The surface of chicken otoraplin covered by this nanobody centred on two strand tyrosines, flanked by one loop bearing valine, tyrosine and threonine and another in which acidic residues led into a methionine. The structures and binding effects described here were all computed, and however plausible, none was measured.

Target sequence: IFMDKLASKKLCADDDCVYTISLVRAEEDYNAPDCRFINIKKGQLIYVYSKLVKEKESGEFWAGSVYGEEYEDHMGTVGYFPRSLVSEQHVYQEANKTIPTTDIDFFCE

Starting nanobody: QVQLQESGGGLVQPGGSLRLSCAASGFTISRSRMYWVRQAPEKGLEWVSTIHPFEGGTYYKDSVKGRFTVSRDNAKNTLYLQMNSLKPEDAAQYYCAKDDISLRRPTLENLSRGQGTQVTVSS

Structure prediction before any mutation:
């Protein structure tokens, strides 16, 4: 289903937003309010692929997947989470490409 | 632009070894989640191994753990799968694959992959 956009622009390390920007650690639990977001538990590591550009009254959300996780194949679900709940452990590369978001960026099941 | 080309497959006896290679172009493998998947005749795609970007680690399907090793050479932008102690059940078309990152859990079918290389194990 197509969900409402959280932002009109995102920052990525590459034009397709598939390169890993950073590895972060969750400092608090987060329960996903809908399919655009992912559940995280305190202590989990998360790979970050894009950063939504904060709009005036919205929170700042990053897109990522939980490292090494519940799935045997380690192809964890990608989703949004609040930046405020994580601390950066390793920053692999700068996310300096500004990309417009599209309906696909908020399409989920 | 993105291309993956697997090589190194062949015929080997049970207990033998092969090293598969995957030459990548159009993107940098060290910055991406990369996978090895395989497909046996009349079966679906099966996950074999994952290598995470940078220092993020390697993971293996239980049935190959201890026998297979995934690695990469960043200077050559090439992914490898060292396969030791091969068994008849390892016979398959092997593909390297790249994650396309989306808001849904990726499926093996949706990964970008090359044409594959055939591994045959027979006595």
């Amino acid at each position: 289903i197509f969900m409402d956009k959280l932002a009109s622009k995102k920052l990525c390390a590459d034009d397709d937003c598939v390169y890993t920007i950073s590895l972060v650690r969750a400092e608090e639990d987060y329960n996903a309010p809908d399919c655009r977001f992912i559940n995280i538990k305190k202590g989990q590591l998360i790979y970050v692929y894009s950063k939504l550009v904060k709009e005036k009254e919205s929170g700042e959300f990053w897109a990522g997947s939980v490292y090494g996780e519940e799935y045997e194949d380690h192809m964890g679900t990608v989703g949004y989470f609040p930046r405020s709940l994580v601390s950066e452990q390793h920053v692999y590369q700068e996310a300096n490409k500004t990309i417009p978001t599209t309906d696909i960026d908020f399409f989920c099941e | 632009q993105v291309q993956l080309q697997e090589s190194g497959g062949g015929l080997v006896q049970p207990g033998g070894s092969l090293r598969l290679s995957c030459a990548a172009s159009g993107f940098t493998i060290s910055r991406s989640r990369m996978y090895w998947v395989r497909q046996a005749p009349e079966k679906g795609l099966e996950w074999v191994s994952t290598i995470h970007p940078f220092e993020g680690g390697t993971y293996y399907k239980d049935s190959v753990k201890g026998r297979f090793t995934v690695s990469r050479d960043n200077a050559k932008n090439t992914l490898y799968l060292q396969m030791n102690s091969l068994k008849p059940e390892d016979a398959a078309q092997y593909y390297c694959a790249k994650d396309d990152i989306s808001l849904r859990r990726p499926t093996l079918e949706n990964l970008s992959r090359g044409q594959g290389t055939q591994v045959t194990v027979s006595s």

Numbering ran sequentially along each chain, without an antibody scheme. Of the binder's three binding loops, CDR1 lay mainly against target Tyr19 and Thr20, CDR2 covered target Tyr47, Tyr67 and Tyr92, and CDR3 spread around target Val78 and Met75. Each variant was made from the baseline, the best design up to that point.

## Variant 1: R33W, D99K, S102E, L108Q

Binder Arg33 had hydrogen-bonded to the backbone of target His74 and, like binder Leu108, rested on target Met75. Binder Asp99 and Ser102 had grazed target Val18 and Val78, respectively. Predicted affinity hardly moved, and the baseline stayed. The new Trp33, Lys99 and Glu102 all found partners, but Gln108 left target Met75, so gains and losses may have cancelled.

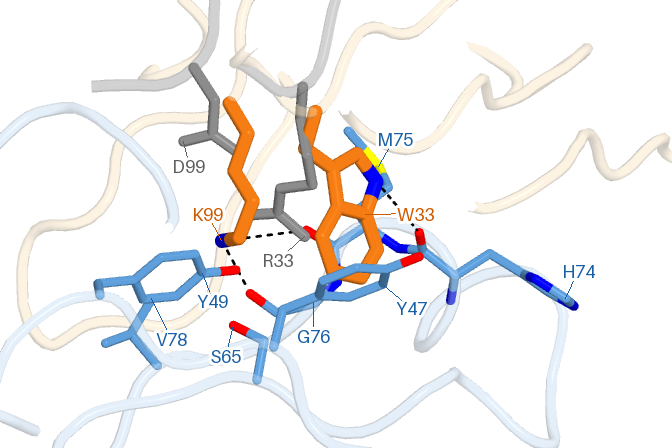
R33W and D99K near target Tyr47, Tyr49 and Met75, with old side chains gray, new ones orange and target residues blue. The close-ups each come from a single predicted structure, whose polar contacts are dashed; the description keeps to bonds found in a majority of the models.

## Variant 2: H52N, P53F, D100N, R104V

Binder His52 and Pro53 had together covered target Thr20, Tyr47 and Tyr67, while binder Asp100 and Arg104 made only glancing contacts. The variant was predicted to bind far more weakly. It could not be placed reliably on the target, leaving the cause unknown.

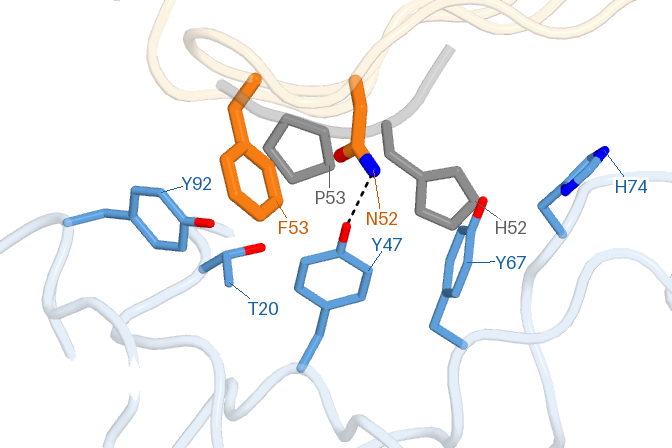
P53F and H52N beside target Thr20, Tyr47 and Tyr67.

## Variant 3: H52E, P53F, S102F, P106R

The same CDR2 pair changed along with the binder's loosely engaged Ser102 and its Pro106, which had lain on target Met75. Predicted affinity probably fell. The new Arg106 formed a salt bridge with target Asp73, but the binder shifted and its Tyr35 left target Met75, perhaps outweighing that gain.

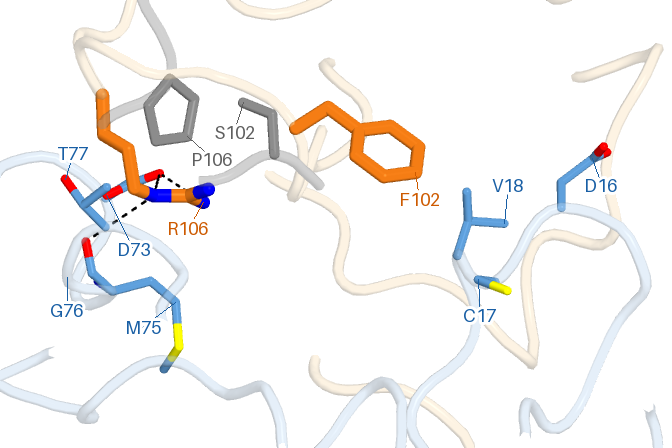
P106R and S102F with target Val18, Asp73 and Met75.

## Variant 4: H52E, I101P, S102F, L103F

Besides repeating two swaps, this variant replaced binder Ile101, which had touched target Val18, Tyr49 and Val78, and binder Leu103, seated around target Val78 and Tyr80. Predicted affinity fell sharply, and no dependable pose emerged. Three consecutive changes, including a backbone-restricting proline, may have distorted CDR3.

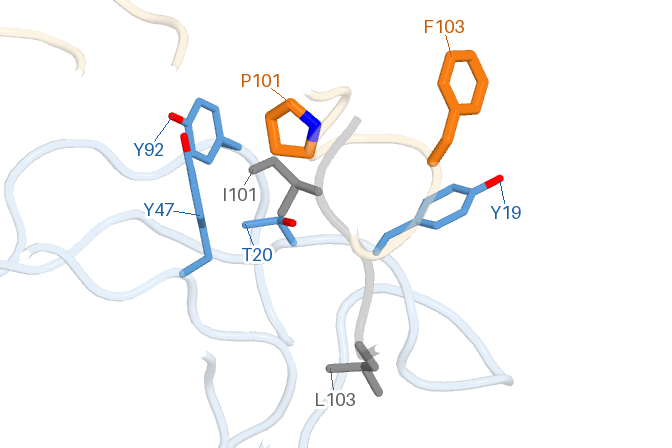
L103F and I101P near target Tyr19, Tyr47 and Tyr92, with the old binder overlaid on the new pose.

## Variant 5: R33H, H52E, G57P, R104F

Binder Arg33 had contacted target His74 and Met75, and binder His52 target Tyr47 and Tyr67. The binder's Gly57 and Arg104 had only skimmed the surface. Predicted affinity rose, and this became the baseline.

The new His33 lay against target Tyr47 and Tyr49, Glu52 hydrogen-bonded to target Tyr47, Pro57 met target Tyr67, and Phe104 met target Phe107. Matching rings to aromatic side chains plausibly outweighed the lost hydrogen bonds to target Tyr67, although no swap was isolated.

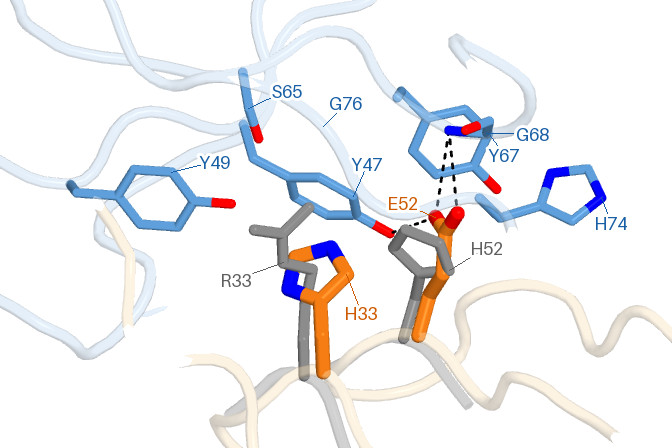
R33H and H52E among target Tyr47, Tyr49 and Tyr67.

## Variant 6: T28R, P106G

Binder Thr28 had held target Tyr19 through packing and a backbone hydrogen bond, and binder Pro106 had covered target Met75. These swaps were expected to hurt binding. The new Arg28 kept both interactions, whereas Gly106 scarcely reached the target. Removing proline's ring probably cost both packing and loop stiffness.

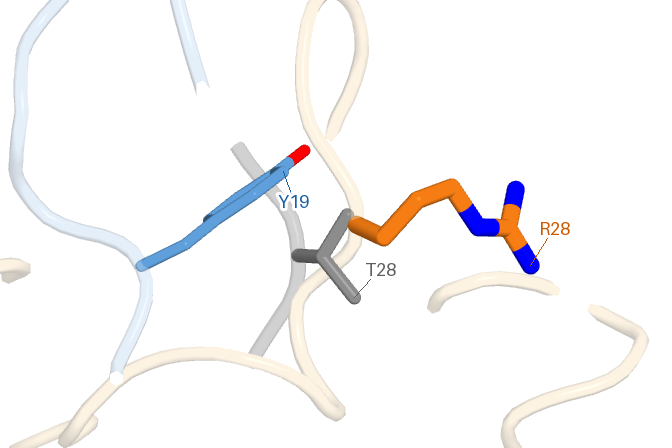
T28R beside target Tyr19.

## Variant 7: P57S, S102F, F104L, P106S

Binder Pro57, Phe104 and Pro106 had rested on target Tyr67, Phe107 and Met75, respectively, while binder Ser102 had no firm partner. Much weaker binding was predicted. The pose was too uncertain to interpret, though removing three contacting rings at once was a plausible cause.

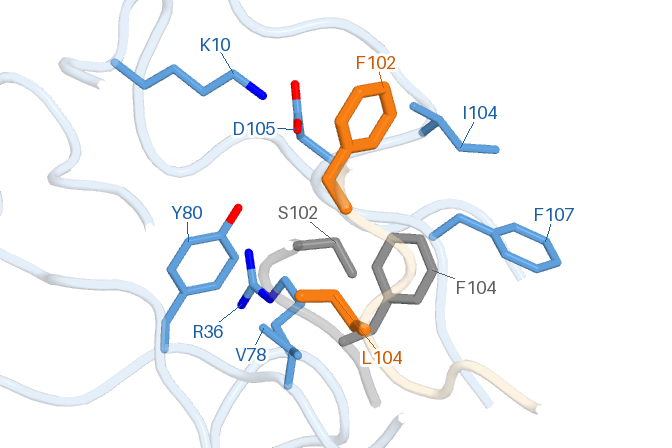
F104L and S102F near target Val78, Ile104 and Phe107, with the old binder overlaid on the new pose.

## Variant 8: T28R

Binder Thr28, the partner of target Tyr19, was now swapped alone. Predicted affinity was essentially unchanged, and threonine stayed. Arginine preserved the packing and the backbone hydrogen bond, which needs no particular side chain. This pointed to P106G as the likely liability in variant 6.

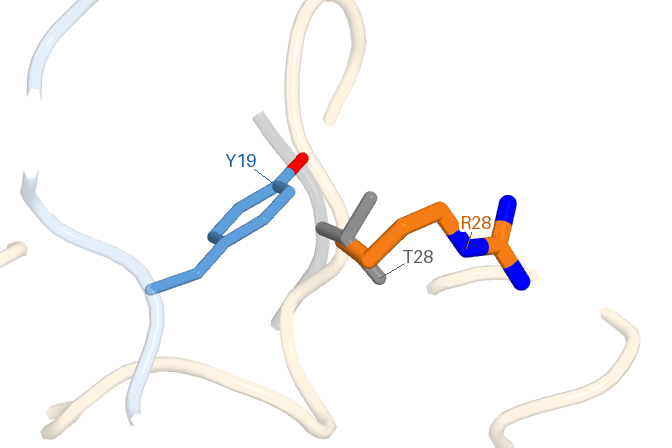
The T28R swap with target Tyr19.

## Variant 9: P53F

Binder Pro53 had sat against target Tyr47. With phenylalanine there, the design was predicted to bind about as tightly, and the baseline stood. The larger ring also reached target Thr20 and Tyr92, but binder Phe54 lost its hold on that tyrosine, suggesting that neighbours had merely traded a contact.

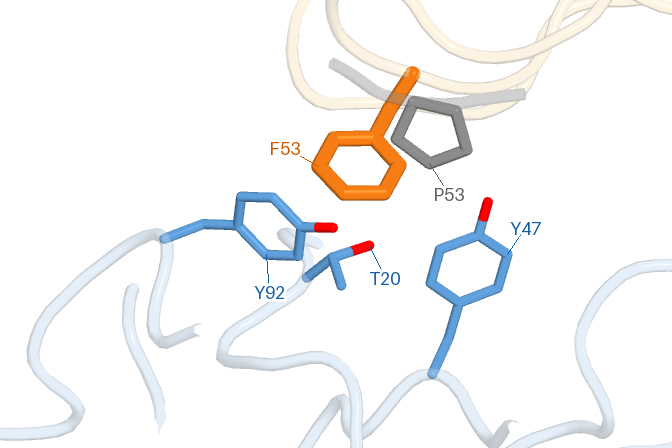
P53F among target Thr20, Tyr47 and Tyr92.

## Variant 10: F104Q, P106V

Binder Phe104 and Pro106 had contacted target Phe107 and Met75, respectively. Replacing them lowered predicted affinity. The new Gln104 and Val106 made backbone hydrogen bonds to target Val78 and Gly76, but these apparently did not repay the lost aromatic pairing and reduced CDR2 packing on target Tyr47 and Tyr67.

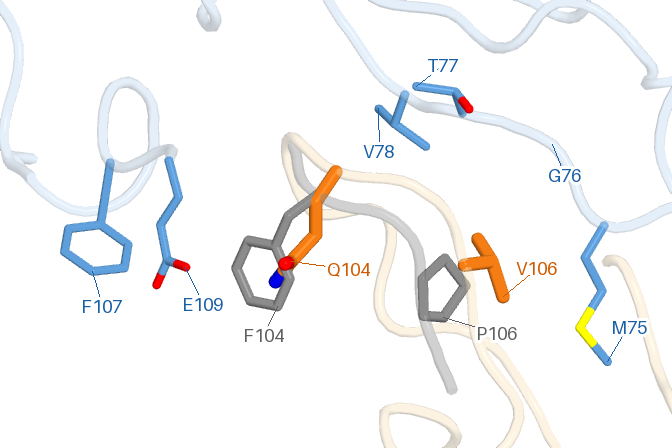
F104Q and P106V with target Met75, Gly76, Val78 and Phe107.

## Variant 11: H33R, F104R

Two original arginines returned, replacing binder His33, on target Tyr47 and Tyr49, and binder Phe104, on target Phe107. The result was predicted to bind more weakly. Binder Arg33 kept only target Tyr47, Arg104 turned to target Glu109, and binder Arg105 lost its salt bridge to target Asp73. At least one of the two rings therefore seemed useful.

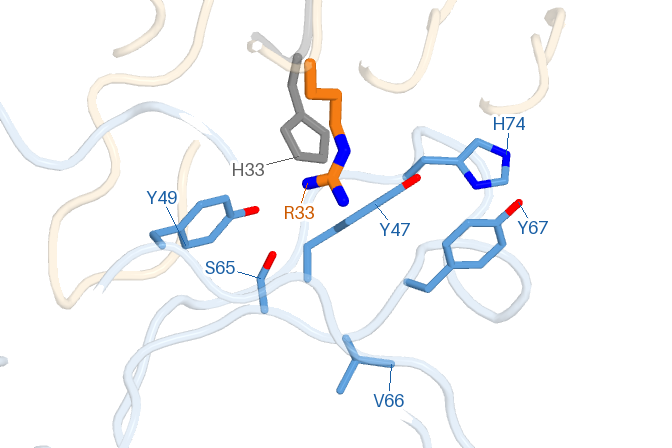
H33R near target Tyr47, Tyr49 and Tyr67.

## Variant 12: P53F, F54P, F104S, P106S

Binder Pro53 and Phe54 had covered target Thr20, Tyr47 and Tyr92, and binder Phe104 and Pro106 target Phe107 and Met75. Predicted affinity dropped steeply. No trustworthy pose remained to explain why, but small polar serines would be poor substitutes for nonpolar rings.

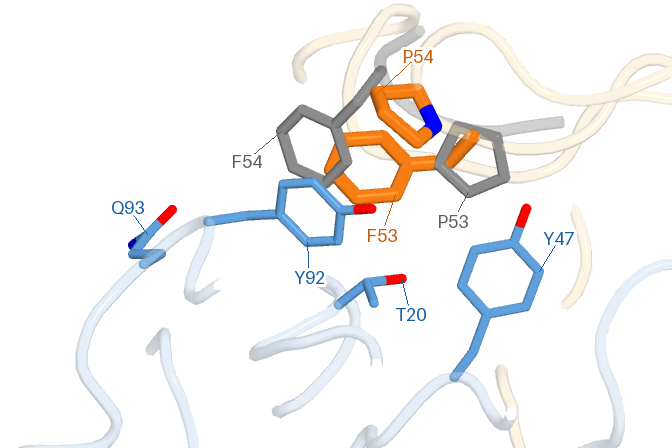
P53F and F54P near target Thr20, Tyr47 and Tyr92.

## Variant 13: T28N, P57K, Y59L, I101W

Binder Thr28, Pro57 and Tyr59 had touched target Tyr19, Tyr67 and His74, respectively, and binder Ile101 target Val18, Tyr49 and Val78. The combination was expected to hurt. Three replacements kept those partners, but Lys57 made no lasting contact and binder Tyr35 left target Met75. Either loss could have contributed.

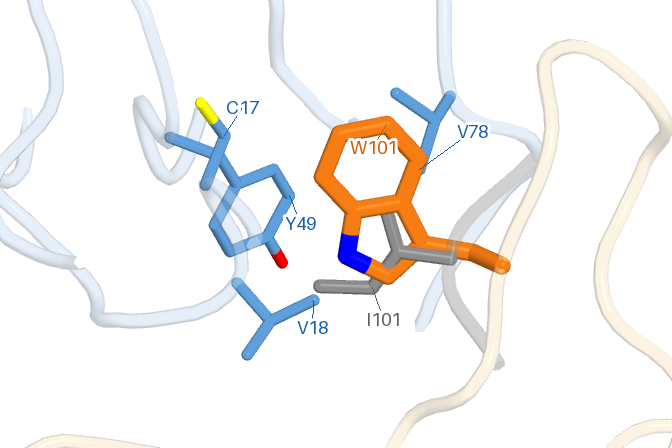
I101W against target Val18, Tyr49 and Val78.

## Variant 14: F54L

Binder Phe54 had nestled against target Thr20 and Tyr92. This single swap caused a large fall in predicted affinity and left no reliable pose. Since leucine is also hydrophobic, the site seemed to need the reach or flat face of the aromatic ring.

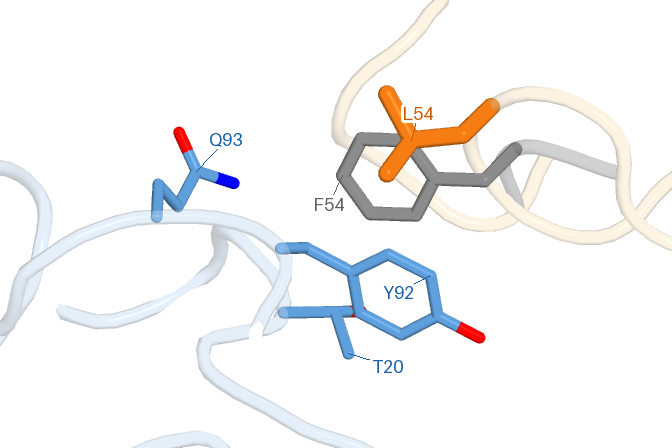
F54L beside target Thr20, Tyr92 and Gln93.

## Variant 15: D99P, L103F

Binder Asp99 had lacked a stable partner, while binder Leu103 had lain against target Val78, Tyr80 and Phe106 through Cys108. The variant was predicted to bind more tightly, and both swaps entered the baseline.

The new Pro99 and binder Phe27 gained contact with target Val18, but Phe103 only brushed target Ile104 and binder Ile101 lost its packing. The contacts thus explained the gain poorly. Proline may have helped by shaping CDR3 or by removing a charge beside a nonpolar patch.

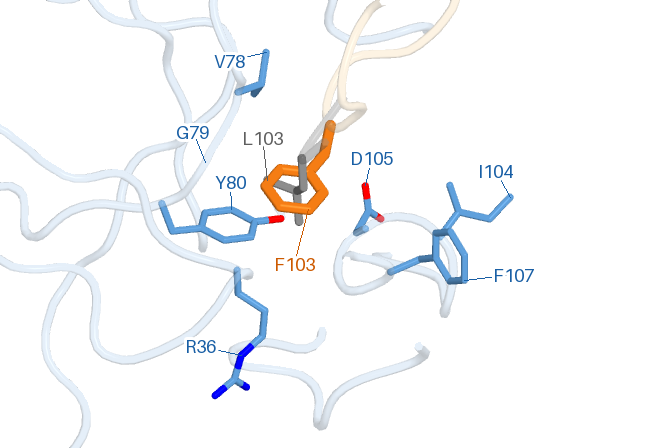
L103F near target Val78, Tyr80 and Ile104, with the old binder overlaid on the new pose.

## Variant 16: H33R, E52Q, D100S, F103P

Binder His33 and Glu52 had together engaged target Tyr47, Tyr49 and Tyr67, whereas binder Asp100 and Phe103 made little or no contact. Predicted affinity stayed level, so the baseline was kept. The new Gln52 lacked the hydrogen bond to target Tyr47, but fresh bonds to the target backbone, including one from binder Arg33 to target Met75, may have compensated.

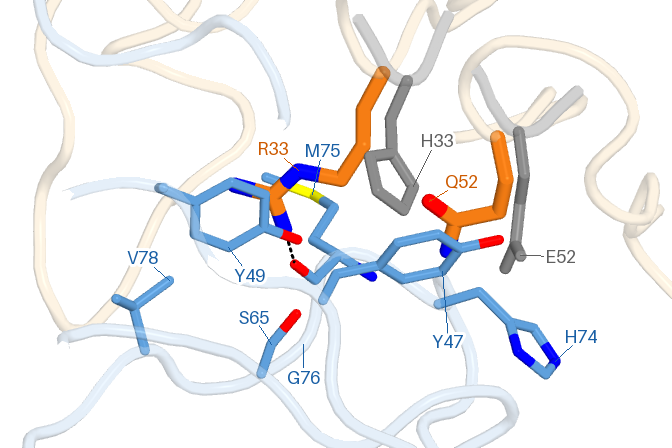
H33R and E52Q with target Tyr47, Tyr49 and Met75.

## Variant 17: P106S, L111I

Binder Pro106 and Leu111 had both leaned on target Met75. Predicted affinity fell. The new Ile111 maintained its contact, but Ser106 disengaged and the binder shifted, again suggesting that proline helped seat the loop.

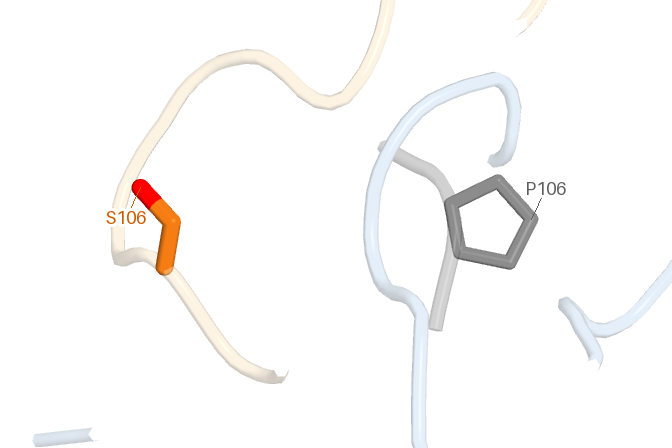
P106S, with the old binder overlaid on the new pose and no target residue close enough to draw.

## Variant 18: P99W

Binder Pro99 had rested on target Val18. Tryptophan in its place was expected to hurt binding. It reached target Tyr49 and Val78 as well, but the pose moved and binder Phe27 left target Val18. Its bulk, or the loss of proline's constraint, probably cost more than the added contacts returned.

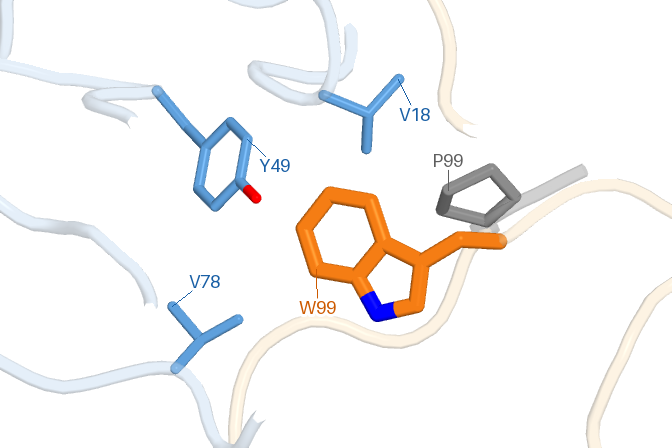
P99W among target Val18, Tyr49 and Val78.

## Variant 19: S102F

Binder Ser102 had made no persistent contact with the target. Predicted affinity rose with phenylalanine, and the swap was kept. Its ring settled on target Ile104, plausibly burying nonpolar surface, and binder Lys98 gained a salt bridge to target Asp16. In variants 3, 4 and 7, the accompanying swaps or the earlier CDR3 sequence may have hidden this benefit.

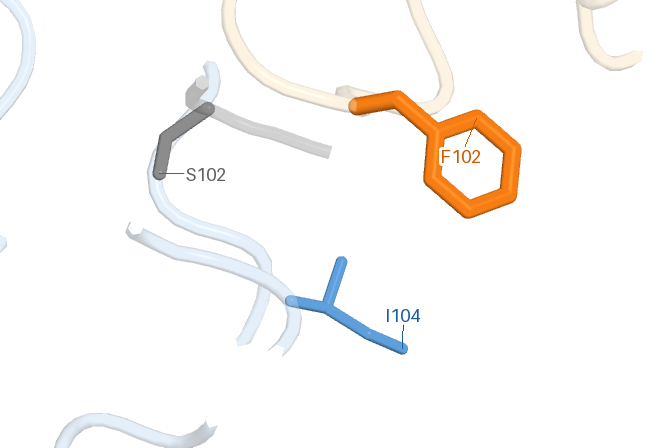
S102F beside target Ile104, with the old binder overlaid on the new pose.

## The resulting design and the target's preferences

Variant 19 was the best design overall: QVQLQESGGGLVQPGGSLRLSCAASGFTISRSHMYWVRQAPEKGLEWVSTIEPFEGPTYYKDSVKGRFTVSRDNAKNTLYLQMNSLKPEDAAQYYCAKPDIFFFRPTLENLSRGQGTQVTVSS

It carried R33H, H52E, G57P, D99P, S102F, L103F and R104F, and was predicted to bind far more tightly than the starting nanobody. In its confidently modelled interface, binder Phe103 now lay against target Ala63, Val78, Tyr80 and Asp105.

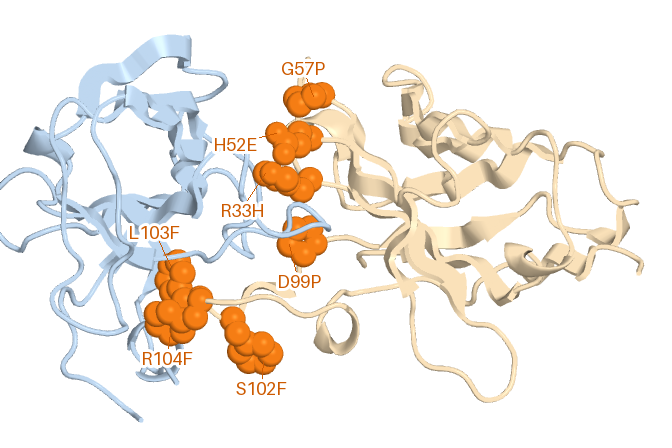
The whole final complex, with the target pale blue, the binder pale orange and side chains that differ from the start as orange spheres.

The predictions favored rings against this target's aromatic and aliphatic patches. Single swaps gave the clearest support to binder Phe54 on target Tyr92, binder Phe102 on target Ile104, and compact proline over tryptophan at binder position 99, beside target Val18. Grouped swaps supported binder Pro106 on target Met75 and binder Phe104 on target Phe107. They less firmly favored the binder's His33, Glu52 and Pro57 over target Tyr47, Tyr49 and Tyr67, since positions 33 and 52 tolerated other polar residues in one combination. Binder Lys98 and Arg105 supplied positive charges for target Asp16 and Asp73, though neither was varied.

The predictions argued against leucine at binder position 54, great bulk at 99, and combinations that removed Phe104 or Pro106. Extra contacts alone were a poor guide, and larger side chains were best placed where they added nonpolar packing without shifting the binder.